Researcher: The target is a cyclic-phosphate processing receiver domain-containing protein from Bacillaceae.

Target sequence: MEKISVFLDDIREAPDGYVLAETMDECLNLLKNFEIEHLSLDHDLLNNTRNGTMLVEIMVSEKLFANRITIHSANSVRLRECTIP

Starting antibody Fv: VH: EVQLQESGPSLVKPSQTLSLTCSVTGDSVTSNYWSWIRKFPGNKLEYMGYISSSGSTDYHPSLKSRISITRDTSKNQYYLQLNSVTTEDTATYYCASRRVHVWGAGTTVTVSS VL: DIVLTQSPATLSVTPGDSVSLSCRASQSIKANLHWYQQKSHESPRLLIKYASMRASGIPSRFSGSGSGTDFTLSINSVETEDFGMYFCQQSTNDLHTFGGGTKLEIK

Modeller: All structures and binding outcomes here are computed predictions, not measurements. Numbering is sequential along each chain; antibody residues carry VH or VL, and the rest are the target's.

Researcher: What about VH serine 52 to arginine, VL tyrosine 50 to tryptophan and VL serine 56 to arginine? The originals hydrogen-bond to Glu62, pack against Val19 and Leu30, and touch Met1, respectively.

Modeller: The variant scores far below the starting design, which remains our reference, the best so far. No reliable pose emerges. Larger side chains may crowd the interface.

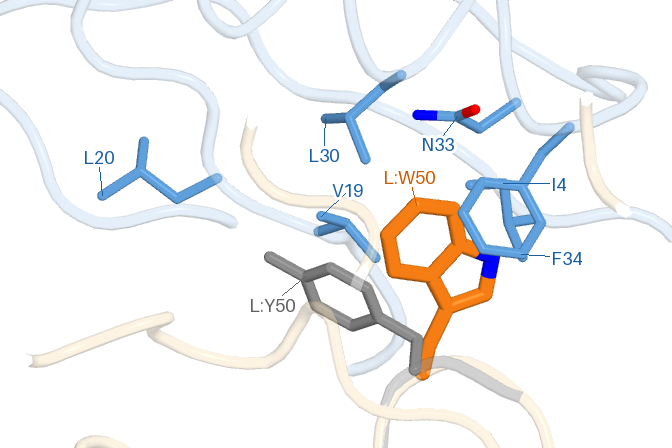
VL tyrosine 50 to tryptophan on the reference pose, near Val19 and Leu30, with old side chain gray, new orange and target blue. Dashes in these pictures mark polar contacts in a single prediction; only those that persist from model to model count as bonds in the text.

Researcher: And VH valine 100 to glycine with VL asparagine 32 to lysine? The valine rests against Glu35; the asparagine grazes Asn29 and Leu30.

Modeller: Far below the reference, with no dependable placement. Glycine might loosen CDR-H3, or lysine might not fit.

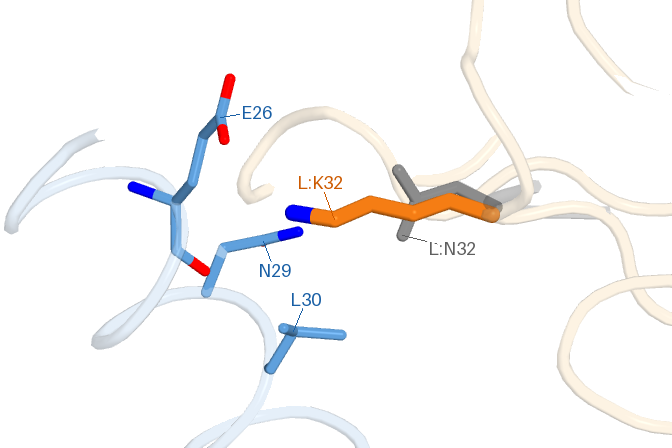
VL asparagine 32 to lysine on the reference pose, near Glu26, Asn29 and Leu30.

Researcher: Suppose VH valine 100 to methionine, beside Glu35, accompanies VH serine 56 to asparagine, where the serine brushes Glu62.

Modeller: That scores far below the reference, and the pose is uncertain. Methionine offers a carboxylate no good hydrogen-bond partner, but neither does valine, so the cause is unclear.

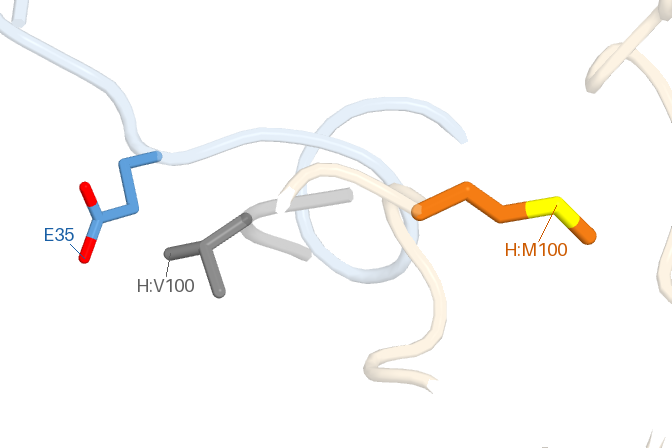
VH valine 100 to methionine on the reference pose, beside Glu35.

Researcher: VH Tyr33 packs against Lys32 and Leu64 and hydrogen-bonds to Glu62. Framework VL Lys49 bonds to Glu2's backbone and contacts Ile4 and Phe34. What of VH tyrosine 33 to proline with VL lysine 49 to asparagine?

Modeller: They fall far below the reference, without a trustworthy pose. Both replacements probably lack the reach for those contacts.

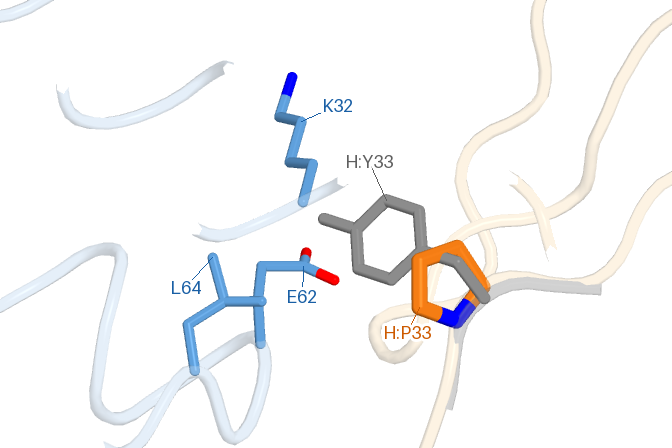
VH tyrosine 33 to proline on the reference pose, near Lys32, Glu62 and Leu64.

Researcher: Take VH serine 54 to arginine, VH arginine 99 to methionine and VL lysine 49 to glutamate. That serine bonds to Glu62, and the lysine to Glu2's backbone. VH Arg99 bonds to the Leu31 and Phe34 backbones, lying along Lys32 through Glu35 and Leu64.

Modeller: The variant scores far below the reference and cannot be placed confidently. Methionine cannot donate arginine's hydrogen bonds, and glutamate may repel Glu2.

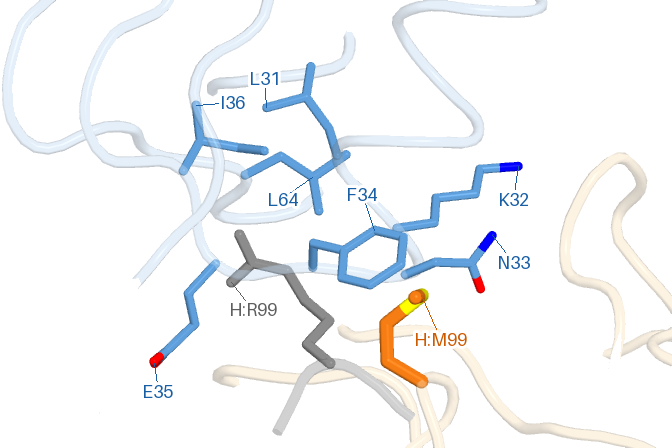
VH arginine 99 to methionine on the reference pose, near Leu31, Phe34 and Leu64.

Researcher: How about VH serine 31 to asparagine and VH valine 100 to serine? The old residues graze Lys63 and rest against Glu35, respectively.

Modeller: This scores above the reference and replaces it. VH Asn31 hydrogen-bonds to Lys63, as does VH Thr30, and VH Ser100 bonds to Glu35. VL Lys49 gains a salt bridge with Glu2. Giving charged residues polar partners plausibly helps, though neither mutation is isolated.

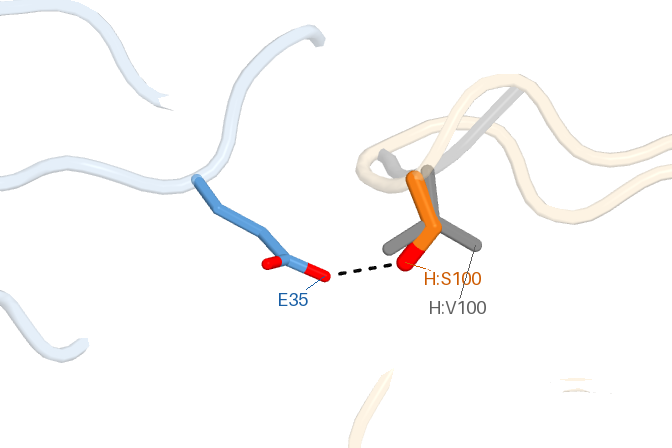
VH valine 100 to serine, beside Glu35.

Researcher: What about VH asparagine 31 to aspartate, at that Lys63 bond, with VH histidine 101 to glycine? The histidine bonds to Asn33's backbone and touches Phe34.

Modeller: It scores level with the reference, which stays. Salt bridges form from VH Asp31 to Lys63 and VL Asp94 to Lys32, while the histidine's contacts and the Glu2 bridge disappear. Gains and losses may cancel.

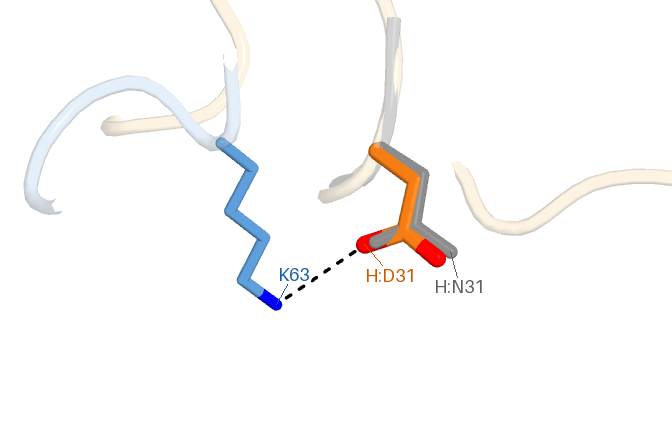
VH asparagine 31 to aspartate, beside Lys63.

Researcher: Consider VH serine 53 to glycine, VH arginine 99 to leucine and VL alanine 55 to leucine. The serine bonds to Glu62's backbone, the arginine to the Leu31 and Phe34 backbones, and the alanine touches Glu2.

Modeller: The result is far below the reference. VH Leu99 still lies against Lys32, Asn33 and Phe34 but makes no hydrogen bonds. The glycine hardly reaches Glu62, and VL Leu55 has no lasting contact. Packing alone seems a poor substitute.

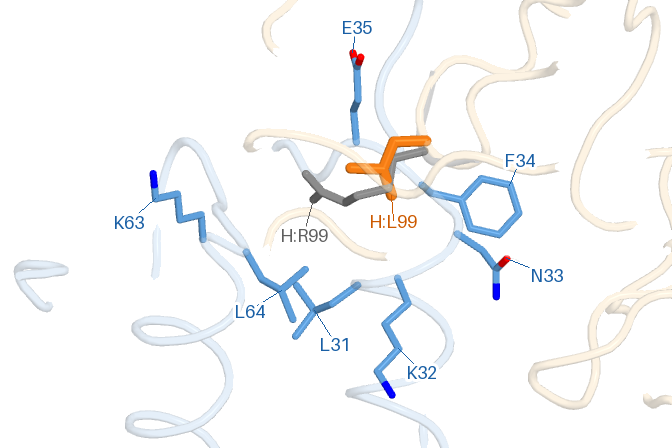
VH arginine 99 to leucine, near Lys32, Asn33 and Phe34.

Researcher: And VH serine 52 to arginine with VH serine 53 to glycine? Both serines hydrogen-bond to Glu62.

Modeller: That scores below the reference. Both bonds go, along with VH Asn31's to Lys63. The arginine touches Glu62 but sits close to Lys32, where like charges probably repel.

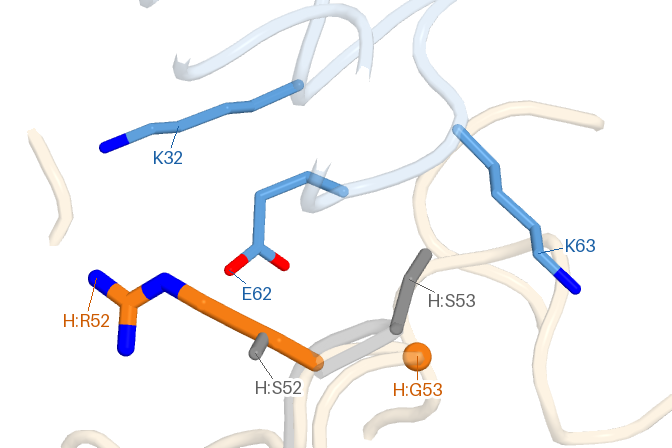
VH serine 52 to arginine and serine 53 to glycine, near Lys32, Glu62 and Lys63.

Researcher: What happens with VL alanine 55 to valine and VL aspartate 94 to serine? The alanine touches Glu2; the aspartate has no stable partner.

Modeller: The score drops below the reference's. The antibody sits differently, with VL Ser94's backbone bonding to Asp16 and the valine off the target. These contacts do not explain the shift.

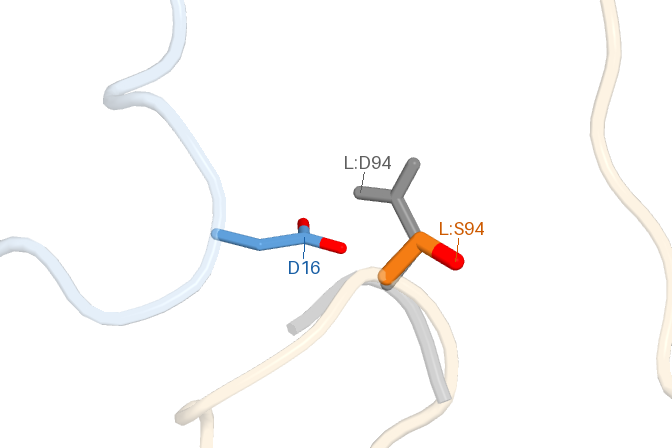
VL aspartate 94 to serine near Asp16, with the reference overlaid on the new pose.

Researcher: Take VH serine 54 to asparagine, where the serine bonds to Glu62, and VH arginine 99 to tyrosine, at the Leu31 and Phe34 backbone bonds.

Modeller: Far below the reference, with no convincing pose. A rigid ring probably cannot reproduce arginine's spread of hydrogen bonds.

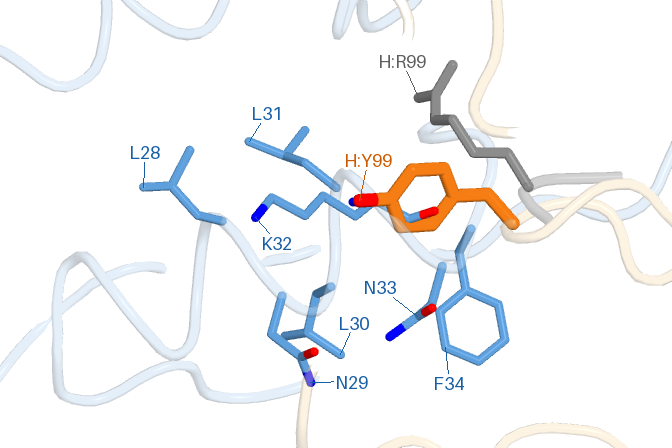
VH arginine 99 to tyrosine on the reference pose, near Leu31 through Phe34.

Researcher: What about VL serine 91 to threonine and VL aspartate 94 to glutamate? The serine's backbone bonds to Asn29 and Asn33; the aspartate lacks a steady contact.

Modeller: Scoring above the reference, this variant takes its place. Threonine keeps both bonds, and VL Glu94 forms a salt bridge with Lys32, perhaps through its longer reach. VL Tyr50 also gains packing against Ile4 and Phe34.

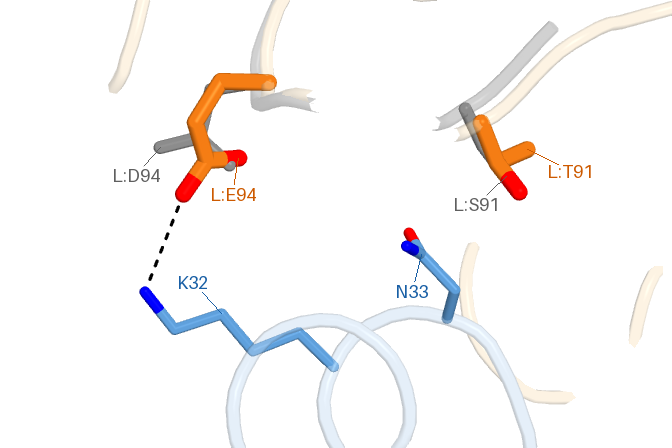
VL serine 91 to threonine and aspartate 94 to glutamate, near Lys32 and Asn33.

Researcher: Suppose we combine VH serine 53 to arginine, VH arginine 99 to lysine and VL histidine 34 to tyrosine. The originals contact Glu62, the Leu31 and Phe34 backbones, and Phe34, respectively.

Modeller: They score far below the reference. The lysine keeps the Leu31 bond and bridges to Glu35, but loses the Phe34 bond and Leu64 contact. VH Arg53 shifts to Lys63 and Phe65, while the tyrosine still touches Phe34. Positive charge alone may not replace arginine's shape.

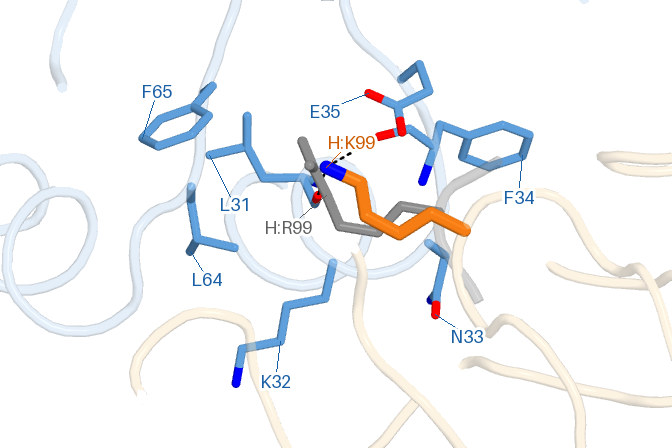
VH arginine 99 to lysine, near Leu31, Phe34 and Glu35.

Researcher: And VH asparagine 31 to tryptophan, VH tyrosine 33 to glutamine and VL tyrosine 50 to isoleucine? The asparagine bonds to Lys63. The VH tyrosine contacts Lys32, Glu62 and Leu64, and the VL one Ile4, Val19, Leu30 and Phe34.

Modeller: This lands far below the reference, in another pose. Tryptophan finds no partner, glutamine only grazes Glu13, and isoleucine touches Val19, Glu26 and Leu30. The two rings may help seat the antibody.

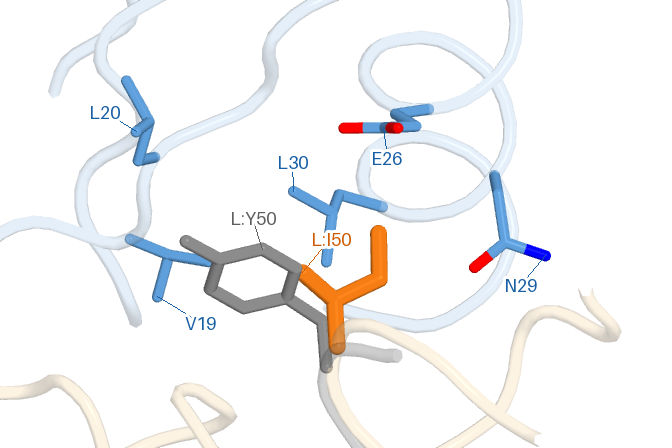
VL tyrosine 50 to isoleucine near Val19, Glu26 and Leu30, with the reference overlaid on the new pose.

Researcher: How about VH serine 52 to asparagine, VH arginine 99 to histidine and VL asparagine 93 to leucine? The first bonds to Glu62, the second to the Leu31 and Phe34 backbones, and the third brushes Asn29.

Modeller: The variant scores far below the reference, its placement unresolved. Histidine may be too short to span those backbone sites.

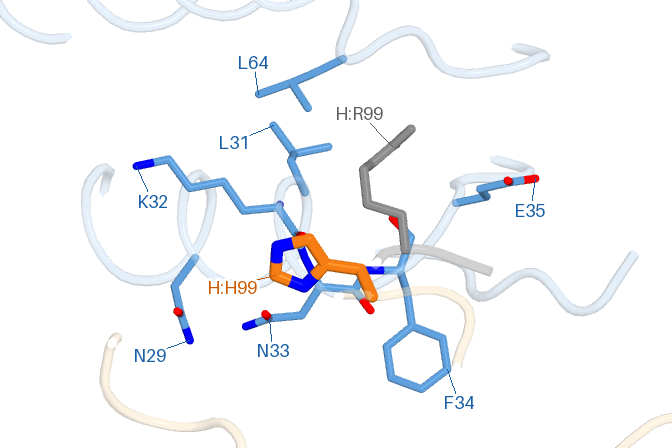
VH arginine 99 to histidine on the reference pose, near Leu31, Phe34 and Leu64.

Researcher: Consider VL alanine 31 to lysine, VL threonine 92 to isoleucine and VL asparagine 93 to glutamine. The alanine has no steady partner, the threonine's backbone bonds to Asn29, and the asparagine grazes it.

Modeller: That scores above the reference and succeeds it. Of the new residues, only isoleucine even brushes the target, at Asn29. Elsewhere, VH Arg99 adds a bond to Phe65's backbone and VL Met53 packs against Ile4, so the benefit may be indirect.

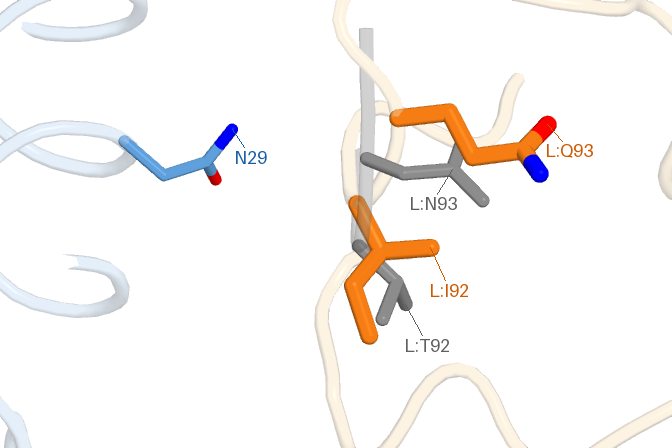
VL threonine 92 to isoleucine and asparagine 93 to glutamine, near Asn29.

Researcher: What of VH threonine 30 to proline and VH arginine 99 to valine? The threonine bonds to Lys63, the arginine to the Leu31, Phe34 and Phe65 backbones.

Modeller: Together they score below the reference. Valine keeps the main-chain bond with Glu35 and some packing, but loses those three bonds, and proline scarcely meets Lys63. The missing hydrogen bonds probably matter.

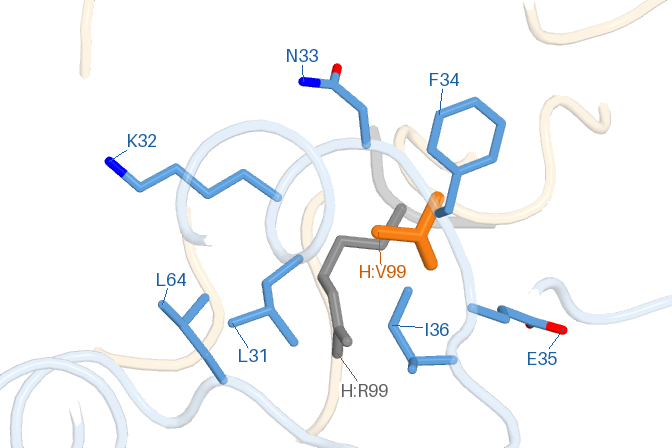
VH arginine 99 to valine, near Asn33, Phe34 and Glu35.

Researcher: And VH serine 53 to threonine with VH serine 54 to threonine, both at hydrogen bonds to Glu62?

Modeller: The score is about the same, so the reference stands. VH Thr53 still bonds to Glu62's backbone, while VH Thr54 only packs. VH Ser52 loses its Glu62 bond, but VH Tyr33 gains one, perhaps compensating.

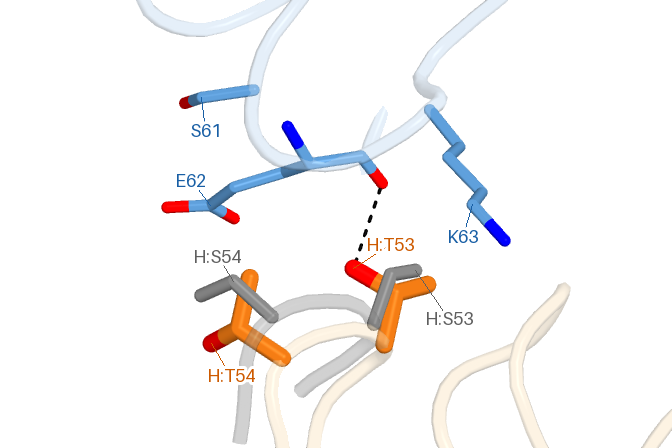
VH serine 53 to threonine and serine 54 to threonine, near Ser61, Glu62 and Lys63.

Researcher: Which design is best overall?

Modeller: The one carrying VH Asn31 and Ser100 with VL Lys31, Thr91, Ile92, Gln93 and Glu94. It scores far above the start, with a confidently predicted interface.

Final sequence: VH: EVQLQESGPSLVKPSQTLSLTCSVTGDSVTNNYWSWIRKFPGNKLEYMGYISSSGSTDYHPSLKSRISITRDTSKNQYYLQLNSVTTEDTATYYCASRRSHVWGAGTTVTVSS VL: DIVLTQSPATLSVTPGDSVSLSCRASQSIKKNLHWYQQKSHESPRLLIKYASMRASGIPSRFSGSGSGTDFTLSINSVETEDFGMYFCQQTIQELHTFGGGTKLEIK

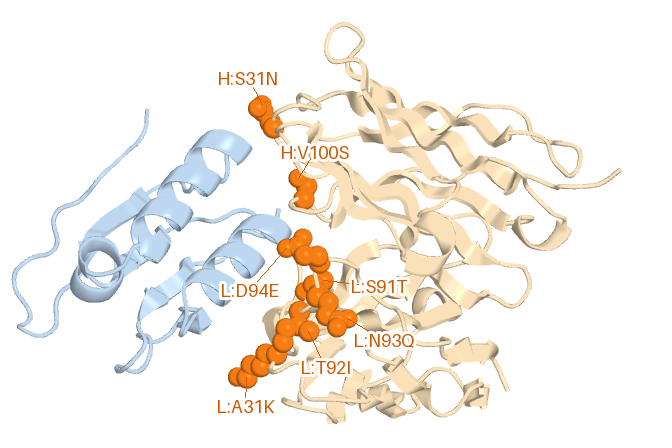
The final complex, with target pale blue, antibody pale orange and mutated side chains as orange spheres.

Researcher: What does this target want from a binder?

Modeller: The predictions favor VH Arg99 bonding to the backbone around Leu31, Phe34 and Phe65. Every variant replacing it scores lower, although each has other mutations too. Asn33 takes hydrogen bonds from VH Arg98 and VL His96.

Charged residues suit polar or oppositely charged partners: small hydroxyls at VH 52 to 54 for Glu62, asparagine or aspartate at VH 31 for Lys63, serine at VH 100 for Glu35, glutamate at VL 94 for Lys32, and lysine at VL 30 for Glu22 and Glu26. VH Tyr33 covers Leu64, VL Tyr50 covers Val19 and Leu30, and VL Lys49 reaches Glu2, Ile4 and Phe34.

The predictions argue against arginines at VH 52 to 54, positive charge beside Lys32, and giving up those tyrosines or VL Lys49, though all that evidence comes from combined mutations.